# A nanobody against a CHAD domain-containing protein

A glutamate sat on a helix in the middle of the binding site, its acidic side chain within reach of two of the nanobody's loops. It belonged to the target, a CHAD domain-containing protein from Bacillales. All structures and binding outcomes described here were predicted by computer, not measured.

Target sequence: MENLTAEEKQQSVEAFKSIIRKSEKALSHMKTDAPQTRLLEKRMKAARIGAETLLARWEGRELDVCKTDLIEAKKELASLLLTLPSFLKRSKEGSGQRTYIMRRIEAIKVAVFYLDDLIEKIE

Starting nanobody: QVQLVESGGGLVQAGGSLRLSCAASGFYFQLYDMHWYRQAPGKEREWVAAIKFSGDSTHYADSVKGRFTISRDNAKNTVYLQMNSLKPEDTAVYYCNVDRKLRTRGPNNYWGQGTQVTVSS

Folding the sequences together gives this model.
């Protein structure tokens, strides 16, 4: 996890930006305070915390997020890992779509790893 | 640390134009919606404009629609407010704002120190 290249680091952050962008677009097509709206809002919050966790780790700065919110973000990001393998299975080998899905999976794994480490250090 | 620094304020005659800038640091700017607020002497702070993190959607208070344009440059971590057809009623300290939406409790809102805009008749 600590051996990512500059390109891999950028790809990981771009993966989270893509998750946030897609979630925001989905929200713009939804009505009011439905359960699906709240799920997407939780996903967007988790993706923001994920990206900030990566950036804070690599820049050596502290992330001003409480333990409860870090735990919830990790939970939401981990749930994405349950669904992404099915999208990968349906994608064509060697395709750009498959590459994008793989980059999301890898970014989330790195973020969950860093979140685990961070949560363990907070009393 | 989150830091927002406004600039570009000044004295201008009614009908004139100003462009405000807000330089952001200490957070991943590209992930967040940005806002401008203003506060005139003796009044409550009021919302002026917002821009979504993607840059695709902008929103304005009725009092400034058609005269002000909010924009952003994610490569420079900067949000702008182009103010045209200025009126004496636009006289205020203008504040840049971000709601990071990362915490259930505690501060999520961050403000700059503000930049004074004075519109003379």
């Amino acid at each position: 996890m600590e051996n990512l290249t500059a390109e891999e680091k950028q790809q990981s952050v771009e993966a989270f930006k893509s998750i946030i962008r897609k979630s925001e677009k989905a929200l713009s097509h939804m009505k009011t305070d439905a359960p699906q709206t709240r799920l997407l809002e939780k996903r967007m919050k988790a993706a923001r915390i994920g990206a900030e966790t990566l950036l804070a780790r690599w820049e050596g700065r502290e992330l001003d997020v409480c333990k409860t919110d870090l735990i919830e973000a990790k939970k939401e990001l981990a749930s994405l890992l349950l669904t992404l393998p099915s999208f990968l299975k349906r994608s064509k080998e060697g395709s750009g779509q498959r590459t994008y899905i793989m980059r999301r999976i890898e970014a989330i794994k790195v973020a969950v790893f860093y979140l685990d480490d961070l949560i363990e250090k907070i009393e | 640390q989150v830091q927002l620094v406004e600039s570009g304020g000044g004295l201008v005659q009614a009908g004139g134009s100003l462009r405000l800038s807000c330089a952001a640091s200490g957070f991943y700017f590209q992930l967040y919606d940005m806002h401008w607020y203003r506060q005139a002497p003796g009044k409550e702070r009021e919302w002026v404009a917002a821009i979504k993190f993607s840059g695709d959607s902008t929103h304005y208070a009725d009092s400034v629609k058609g005269r002000f344009t909010i924009s952003r440059d994610n490569a420079k971590n900067t949000v702008y407010l182009q103010m045209n057809s200025l009126k004496p009623e636009d006289t205020a300290v203008y504040y840049c704002n971000v709601d990071r939406k990362l915490r259930t409790r505690g501060p999520n809102n961050y403000w700059g120190q503000g930049t004074q805009v004075t519109v003379s008749s």

Residues are numbered sequentially along each chain, not by an antibody convention. The glutamate was target Glu52, met by the binder's Tyr28 and Tyr32 in CDR1 and by Arg100 and Leu102 in CDR3. CDR2 faced the target helix bearing Ile20, Arg21 and Glu24. Each trial edited the best design so far, called the incumbent.

## Trial 1: Leu102Ile

Leu102, in CDR3, rested against target Arg48, Glu52 and Val65. Should the binder carry Leu102Ile, the prediction ran, its affinity would rise. The edit was kept.

Isoleucine retained Arg48 and Val65 but exchanged Glu52 for Ile49, while binder Tyr28 and Tyr32 gained packing. Branching nearer the backbone probably directed the hydrocarbon toward a more suitable, nonpolar neighbour.

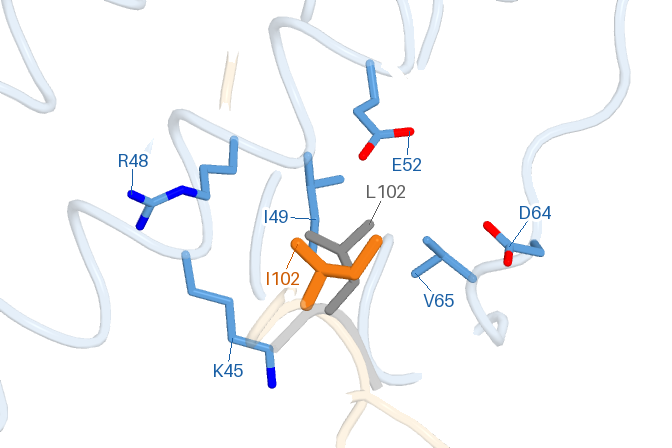
Leu102Ile near target Arg48, Ile49, Glu52 and Val65, with the old side chain gray, the new one orange and target residues blue. The close-ups each come from a single predicted structure, whose polar contacts are dashed; some don't hold up in repeat predictions, and the text doesn't count them.

## Trial 2: Leu31Ile and Ile102Val

Leu31, in CDR1, lay against target Lys17, Ala51 and Glu52, its backbone hydrogen-bonded to Arg48. Ile102 touched Arg48, Ile49 and Val65. Bearing both substitutions, the binder was predicted to bind far less strongly, and the incumbent stayed.

No reliable bound structure emerged. Isoleucine may have fitted poorly at 31, or valine may have been too short at 102.

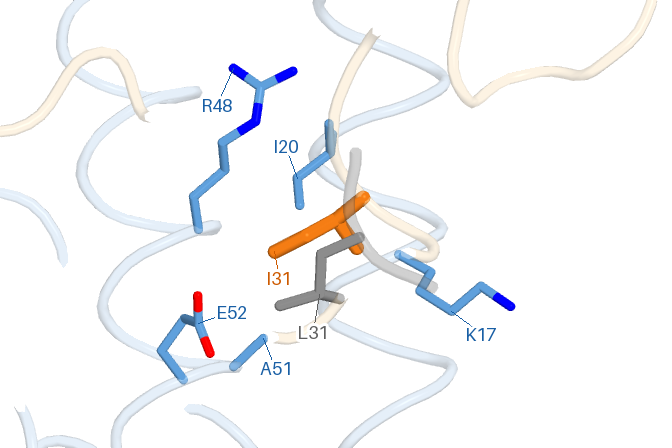
Leu31Ile with target Lys17, Ile20, Arg48, Ala51 and Glu52.

## Trial 3: Tyr32His

Tyr32, in CDR1, packed against target Arg48 and Glu52 and hydrogen-bonded to the latter. Grafting Tyr32His onto the incumbent loosened its predicted grip, so tyrosine remained.

Histidine preserved the hydrogen bond but not the packing. Binder Leu31 also lost its backbone bond to Arg48, although binder Lys52 gained a salt bridge with target Glu24. The larger ring apparently supplied support that a hydrogen bond alone could not.

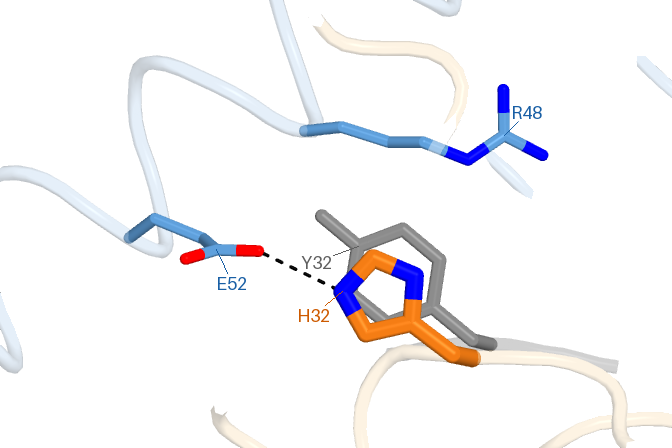
Tyr32His with target Arg48 and Glu52.

## Trial 4: Tyr28Thr and Thr104Tyr

Tyr28 covered target Glu52, Leu55, Ala56 and Glu59, hydrogen-bonding to the backbone of Leu55 and Ala56. Thr104, in CDR3, hydrogen-bonded to Lys45 and Asp69. With this pair, the binder's affinity was expected to fall, and neither edit was kept.

Thr28 bonded to Glu52 and Arg61 but no longer reached Ala56 or Glu59. Tyr104 lay against Lys45, Asp69 and Glu72, keeping only the backbone bond to Asp69. Either reduced coverage at 28 or lost side-chain bonds at 104 could have been responsible.

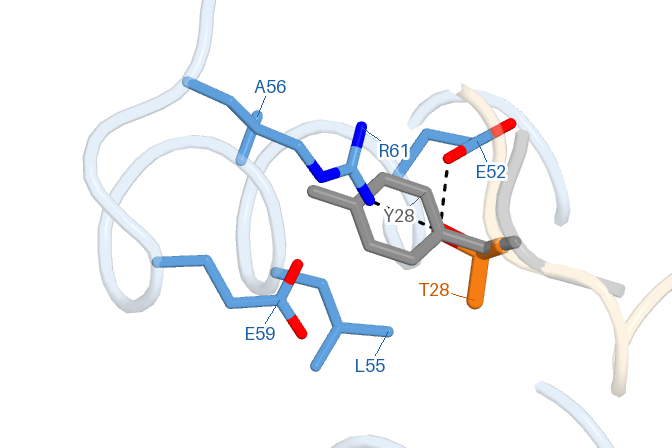
Tyr28Thr with target Glu52, Leu55, Ala56, Glu59 and Arg61.

## Trial 5: Lys101Thr

Lys101, in CDR3, only grazed target Lys45. Bearing Lys101Thr, the binder was predicted to bind with about the same strength, and the incumbent was retained.

Threonine brushed Lys45 and Arg48, and binder Tyr28 lost its packing against Ala56. The lysine's charge seemed to matter little at this peripheral position.

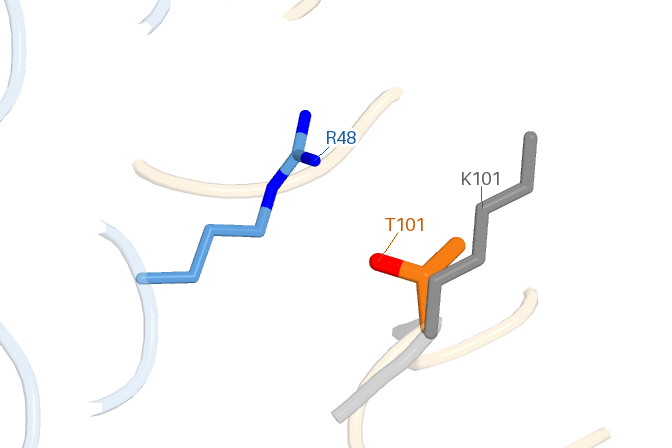
Lys101Thr with target Arg48.

## Trial 6: Leu31Ile and Tyr32Phe

Leu31 sat against target Lys17, Ala51 and Glu52, while Tyr32 lay on Arg48 and bonded to Glu52. Grafting both edits onto the incumbent greatly weakened its modelled hold, and they were discarded.

The complex could not be placed with confidence. Phenylalanine lacks the hydroxyl for bonding to Glu52, but Leu31Ile, shared with trial 2, was also a suspect. Neither was tested alone.

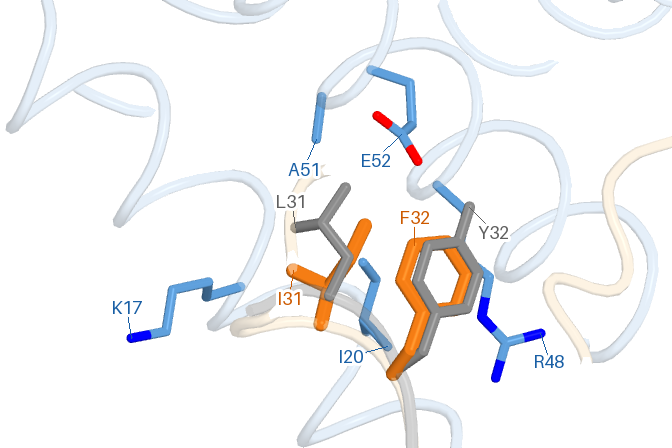
Leu31Ile and Tyr32Phe with target Lys17, Arg48, Ala51 and Glu52.

## Trial 7: Thr104Arg

Thr104 hydrogen-bonded to target Lys45 and Asp69. Should the binder carry Thr104Arg, its computed affinity would drop. Threonine stayed.

Arginine merely skimmed Lys45, Thr68 and Asp69, forming no salt bridge. It was probably too long to reproduce threonine's close bonds, and Lys45 may have repelled it.

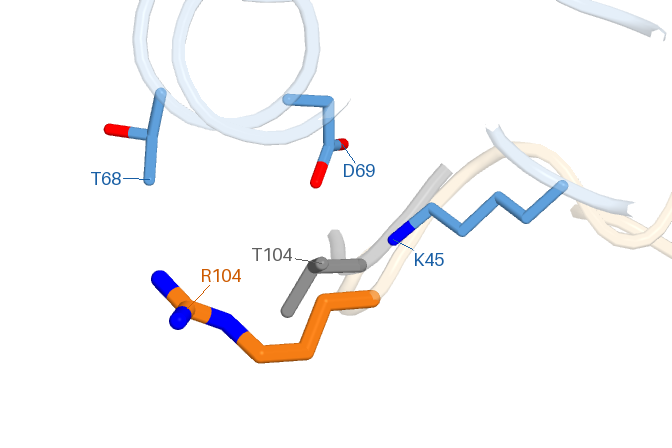
Thr104Arg with target Lys45, Thr68 and Asp69.

## Trial 8: Phe53Leu and Thr104Ser

Phe53, in CDR2, leaned on target Lys17, Ile20 and Arg21, and Thr104 still bonded to Lys45 and Asp69. Bearing both substitutions, the binder was predicted to bind more strongly, and it became the incumbent.

Leucine kept the same partners, suggesting that Ile20 and the hydrocarbon stems of the basic residues needed no aromatic ring. Serine held Asp69 but released Lys45, and binder Tyr28 slipped off Ala56. These contacts did not explain the gain or show which edit produced it.

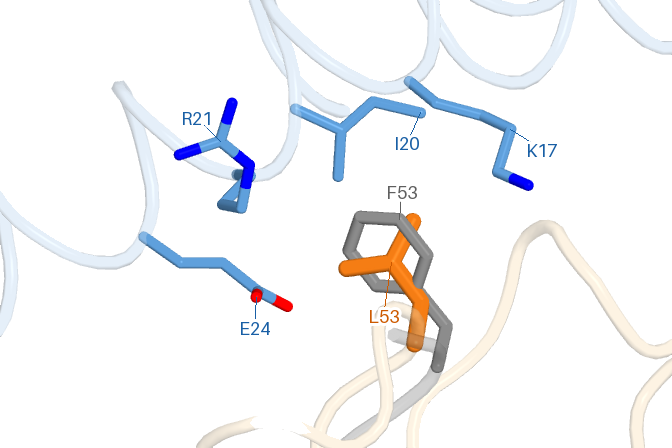
Phe53Leu with target Lys17, Ile20, Arg21 and Glu24.

## Trial 9: Tyr32Arg and Asp33Asn

Tyr32 engaged target Arg48 and Glu52, while its neighbour Asp33 sat near the like-charged Glu24. Grafting the pair onto the incumbent sharply loosened its predicted grip, and both were dropped.

No trustworthy arrangement was found. Asparagine should have eased the repulsion, but any benefit may have been outweighed by losing the ring at 32 and placing a positive charge near Arg48.

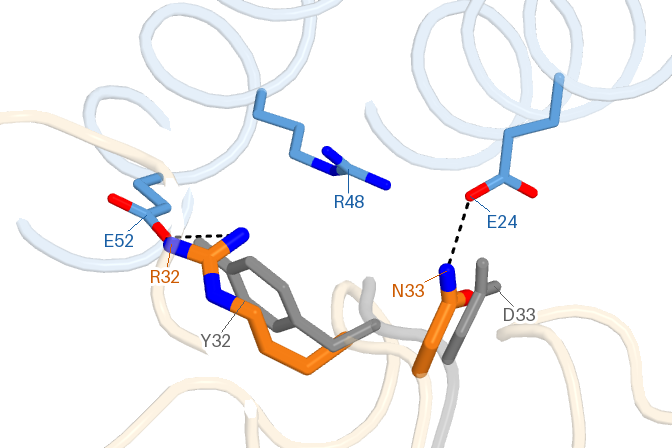
Tyr32Arg and Asp33Asn with target Glu24, Arg48 and Glu52.

## Trial 10: Lys101Pro

Lys101 still made only glancing contact with target Lys45. With Lys101Pro, the binder's affinity was expected to rise, and the edit was carried forward.

Proline touched Lys45 and Arg48 only lightly, so contacts offered no explanation. Since threonine had also removed the charge without benefit, proline more likely helped by restraining the CDR3 backbone.

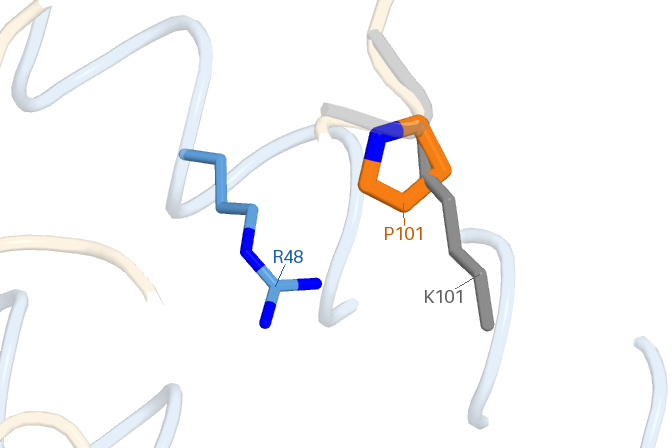
Lys101Pro with target Arg48.

## Trial 11: Arg100Tyr and Ser104Trp

Arg100, in CDR3, formed a salt bridge with target Glu52, and Ser104 hydrogen-bonded to Asp69. Bearing these substitutions, the binder was predicted to bind much more weakly, and the incumbent stood.

Tyr100 packed against Glu52 and hydrogen-bonded to it, without charge pairing. Trp104 left Asp69 for Asp64, Val65 and Cys66. Binder Gln30 and Ile102 also gained packing, but the added contact apparently could not offset the lost salt bridge, the displacement at 104, or both.

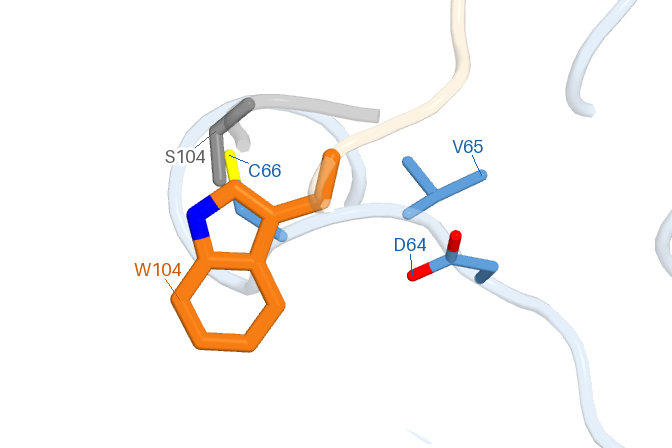
Ser104Trp with target Asp64, Val65 and Cys66, the old binder laid onto the new pose.

## Trial 12: Tyr28Phe and Ser57Glu

Tyr28 lay on target Glu52, Leu55 and Glu59, hydrogen-bonding to Glu59 and the Ala56 backbone. Ser57, in CDR2, had no stable partner. Grafting both edits onto the incumbent improved its modelled grip, and both were adopted.

Phe28 gave up the hydrogen bonds and settled against Glu52, Leu55, Ala56 and Arg61, while binder Gln30 and Leu31 gained contact with Leu55. Glu57 just reached target Lys25. Closer nonpolar packing around Leu55 was a plausible cause, though attraction to Lys25 may have contributed.

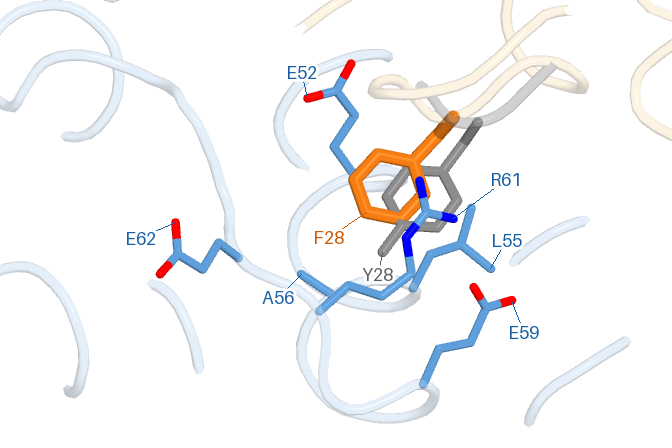
Tyr28Phe with target Glu52, Leu55, Ala56, Glu59 and Arg61.

## Trial 13: Tyr32His

In the new incumbent, Tyr32 still rested on target Arg48 and Glu52, bonded to the glutamate. Should this binder carry Tyr32His, its predicted affinity would fall steeply. The edit was set aside.

Histidine now scarcely reached Glu52. CDR3 gained some contacts, but Arg100 lost its salt bridge to Glu52 and Ile102 left Val65. Tyrosine seemed to help position the neighbouring loop as well.

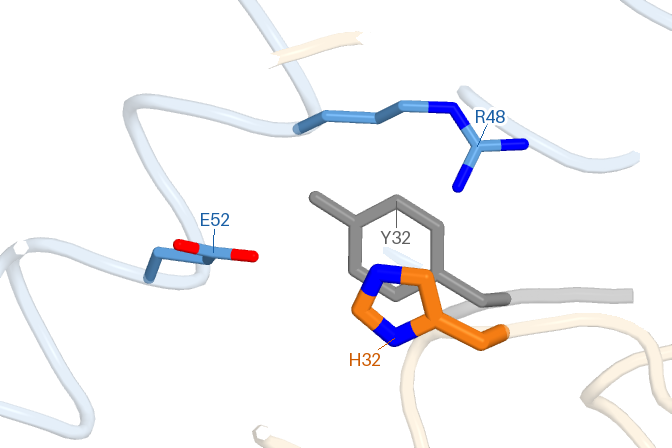
Tyr32His with target Arg48 and Glu52.

## Trial 14: Ser104Thr

Ser104 by now rested against target Asp64. Bearing Ser104Thr, the binder was predicted to bind far less strongly, so serine stayed.

Threonine found no lasting contact, although it had bonded to the target in earlier designs. The loop's new seating may have left no room for the extra methyl group, but the size of the loss remained unexplained.

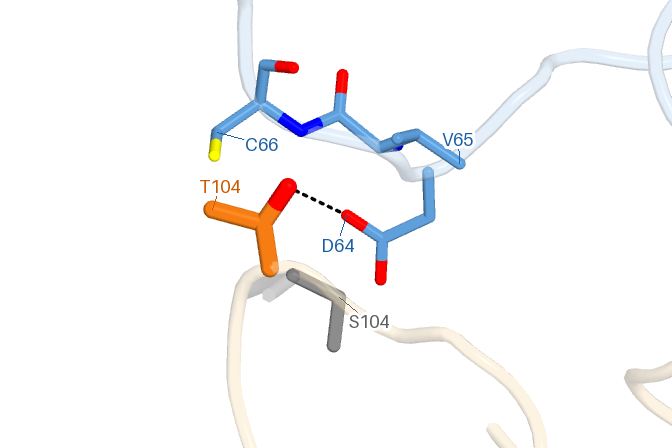
Ser104Thr with target Asp64, Val65 and Cys66.

## Trial 15: Leu53Ile and Ser104Asp

Leu53 lay against target Lys17, Ile20 and Arg21, and Ser104 against Asp64. Grafting both edits onto the incumbent loosened its computed grip, and neither was retained.

Isoleucine kept leucine's partners. Asp104 formed a salt bridge with Lys45 and a backbone bond to Asp69, and binder Arg103 paired with Asp64. However, Asp104 also brought its charge close to that of Asp69. This repulsion, or a poorer fit at 53, may have outweighed the gains.

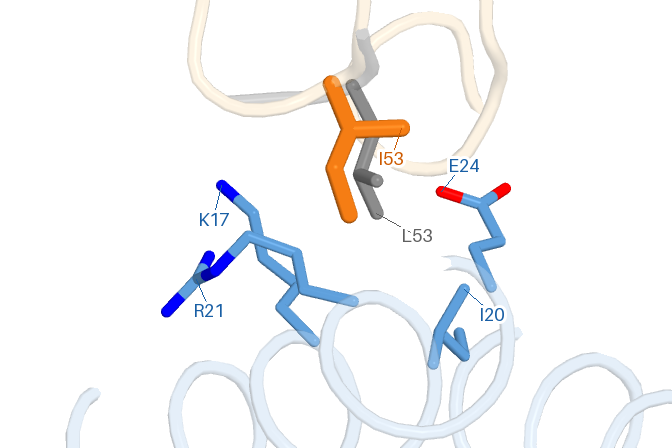
Leu53Ile with target Lys17, Ile20, Arg21 and Glu24.

## The final design

The best design came from trial 12 and carried Tyr28Phe, Phe53Leu, Ser57Glu, Lys101Pro, Leu102Ile and Thr104Ser. It was predicted to bind far more strongly than the start, with a confidently modelled interface.

Final nanobody: QVQLVESGGGLVQAGGSLRLSCAASGFFFQLYDMHWYRQAPGKEREWVAAIKLSGDETHYADSVKGRFTISRDNAKNTVYLQMNSLKPEDTAVYYCNVDRPIRSRGPNNYWGQGTQVTVSS

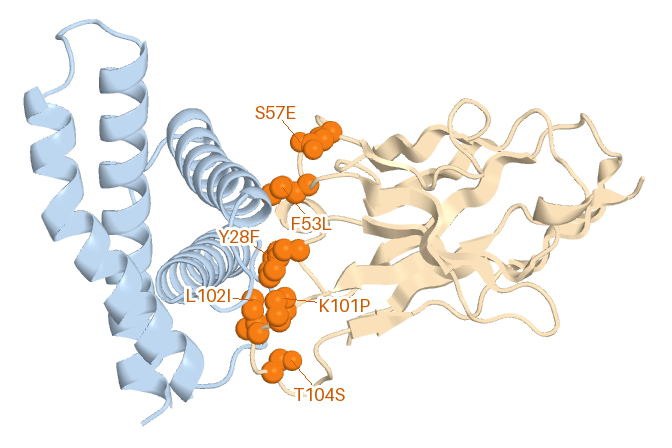
The final complex, with the target pale blue, the binder pale orange and side chains that differ from the start as orange spheres.

## What this target wants from a binder

The predictions favoured a binder that held target Glu52 with a hydrogen bond from Tyr32 and a salt bridge from Arg100. Around that centre they favoured nonpolar side chains: Phe28 and Leu31 against target Leu55, Ile102 against Ile49 and Val65, and Leu53 against Ile20. The preferences at 28, 31, 53 and 100 rested on paired edits and were less certain.

In CDR3, they favoured proline at 101, probably for loop shape, and a small serine at 104. Unedited residues supplied complementary charges, with binder Arg103 meeting target Asp69, Arg105 meeting Glu62 and Asp64, and Asp56 meeting Arg21.

The predictions argued against replacing Tyr32 and, more tentatively, against isoleucine at 31 or a bulky or charged residue at 104. New contacts alone were a poor guide, especially when they came at the expense of those around Glu52.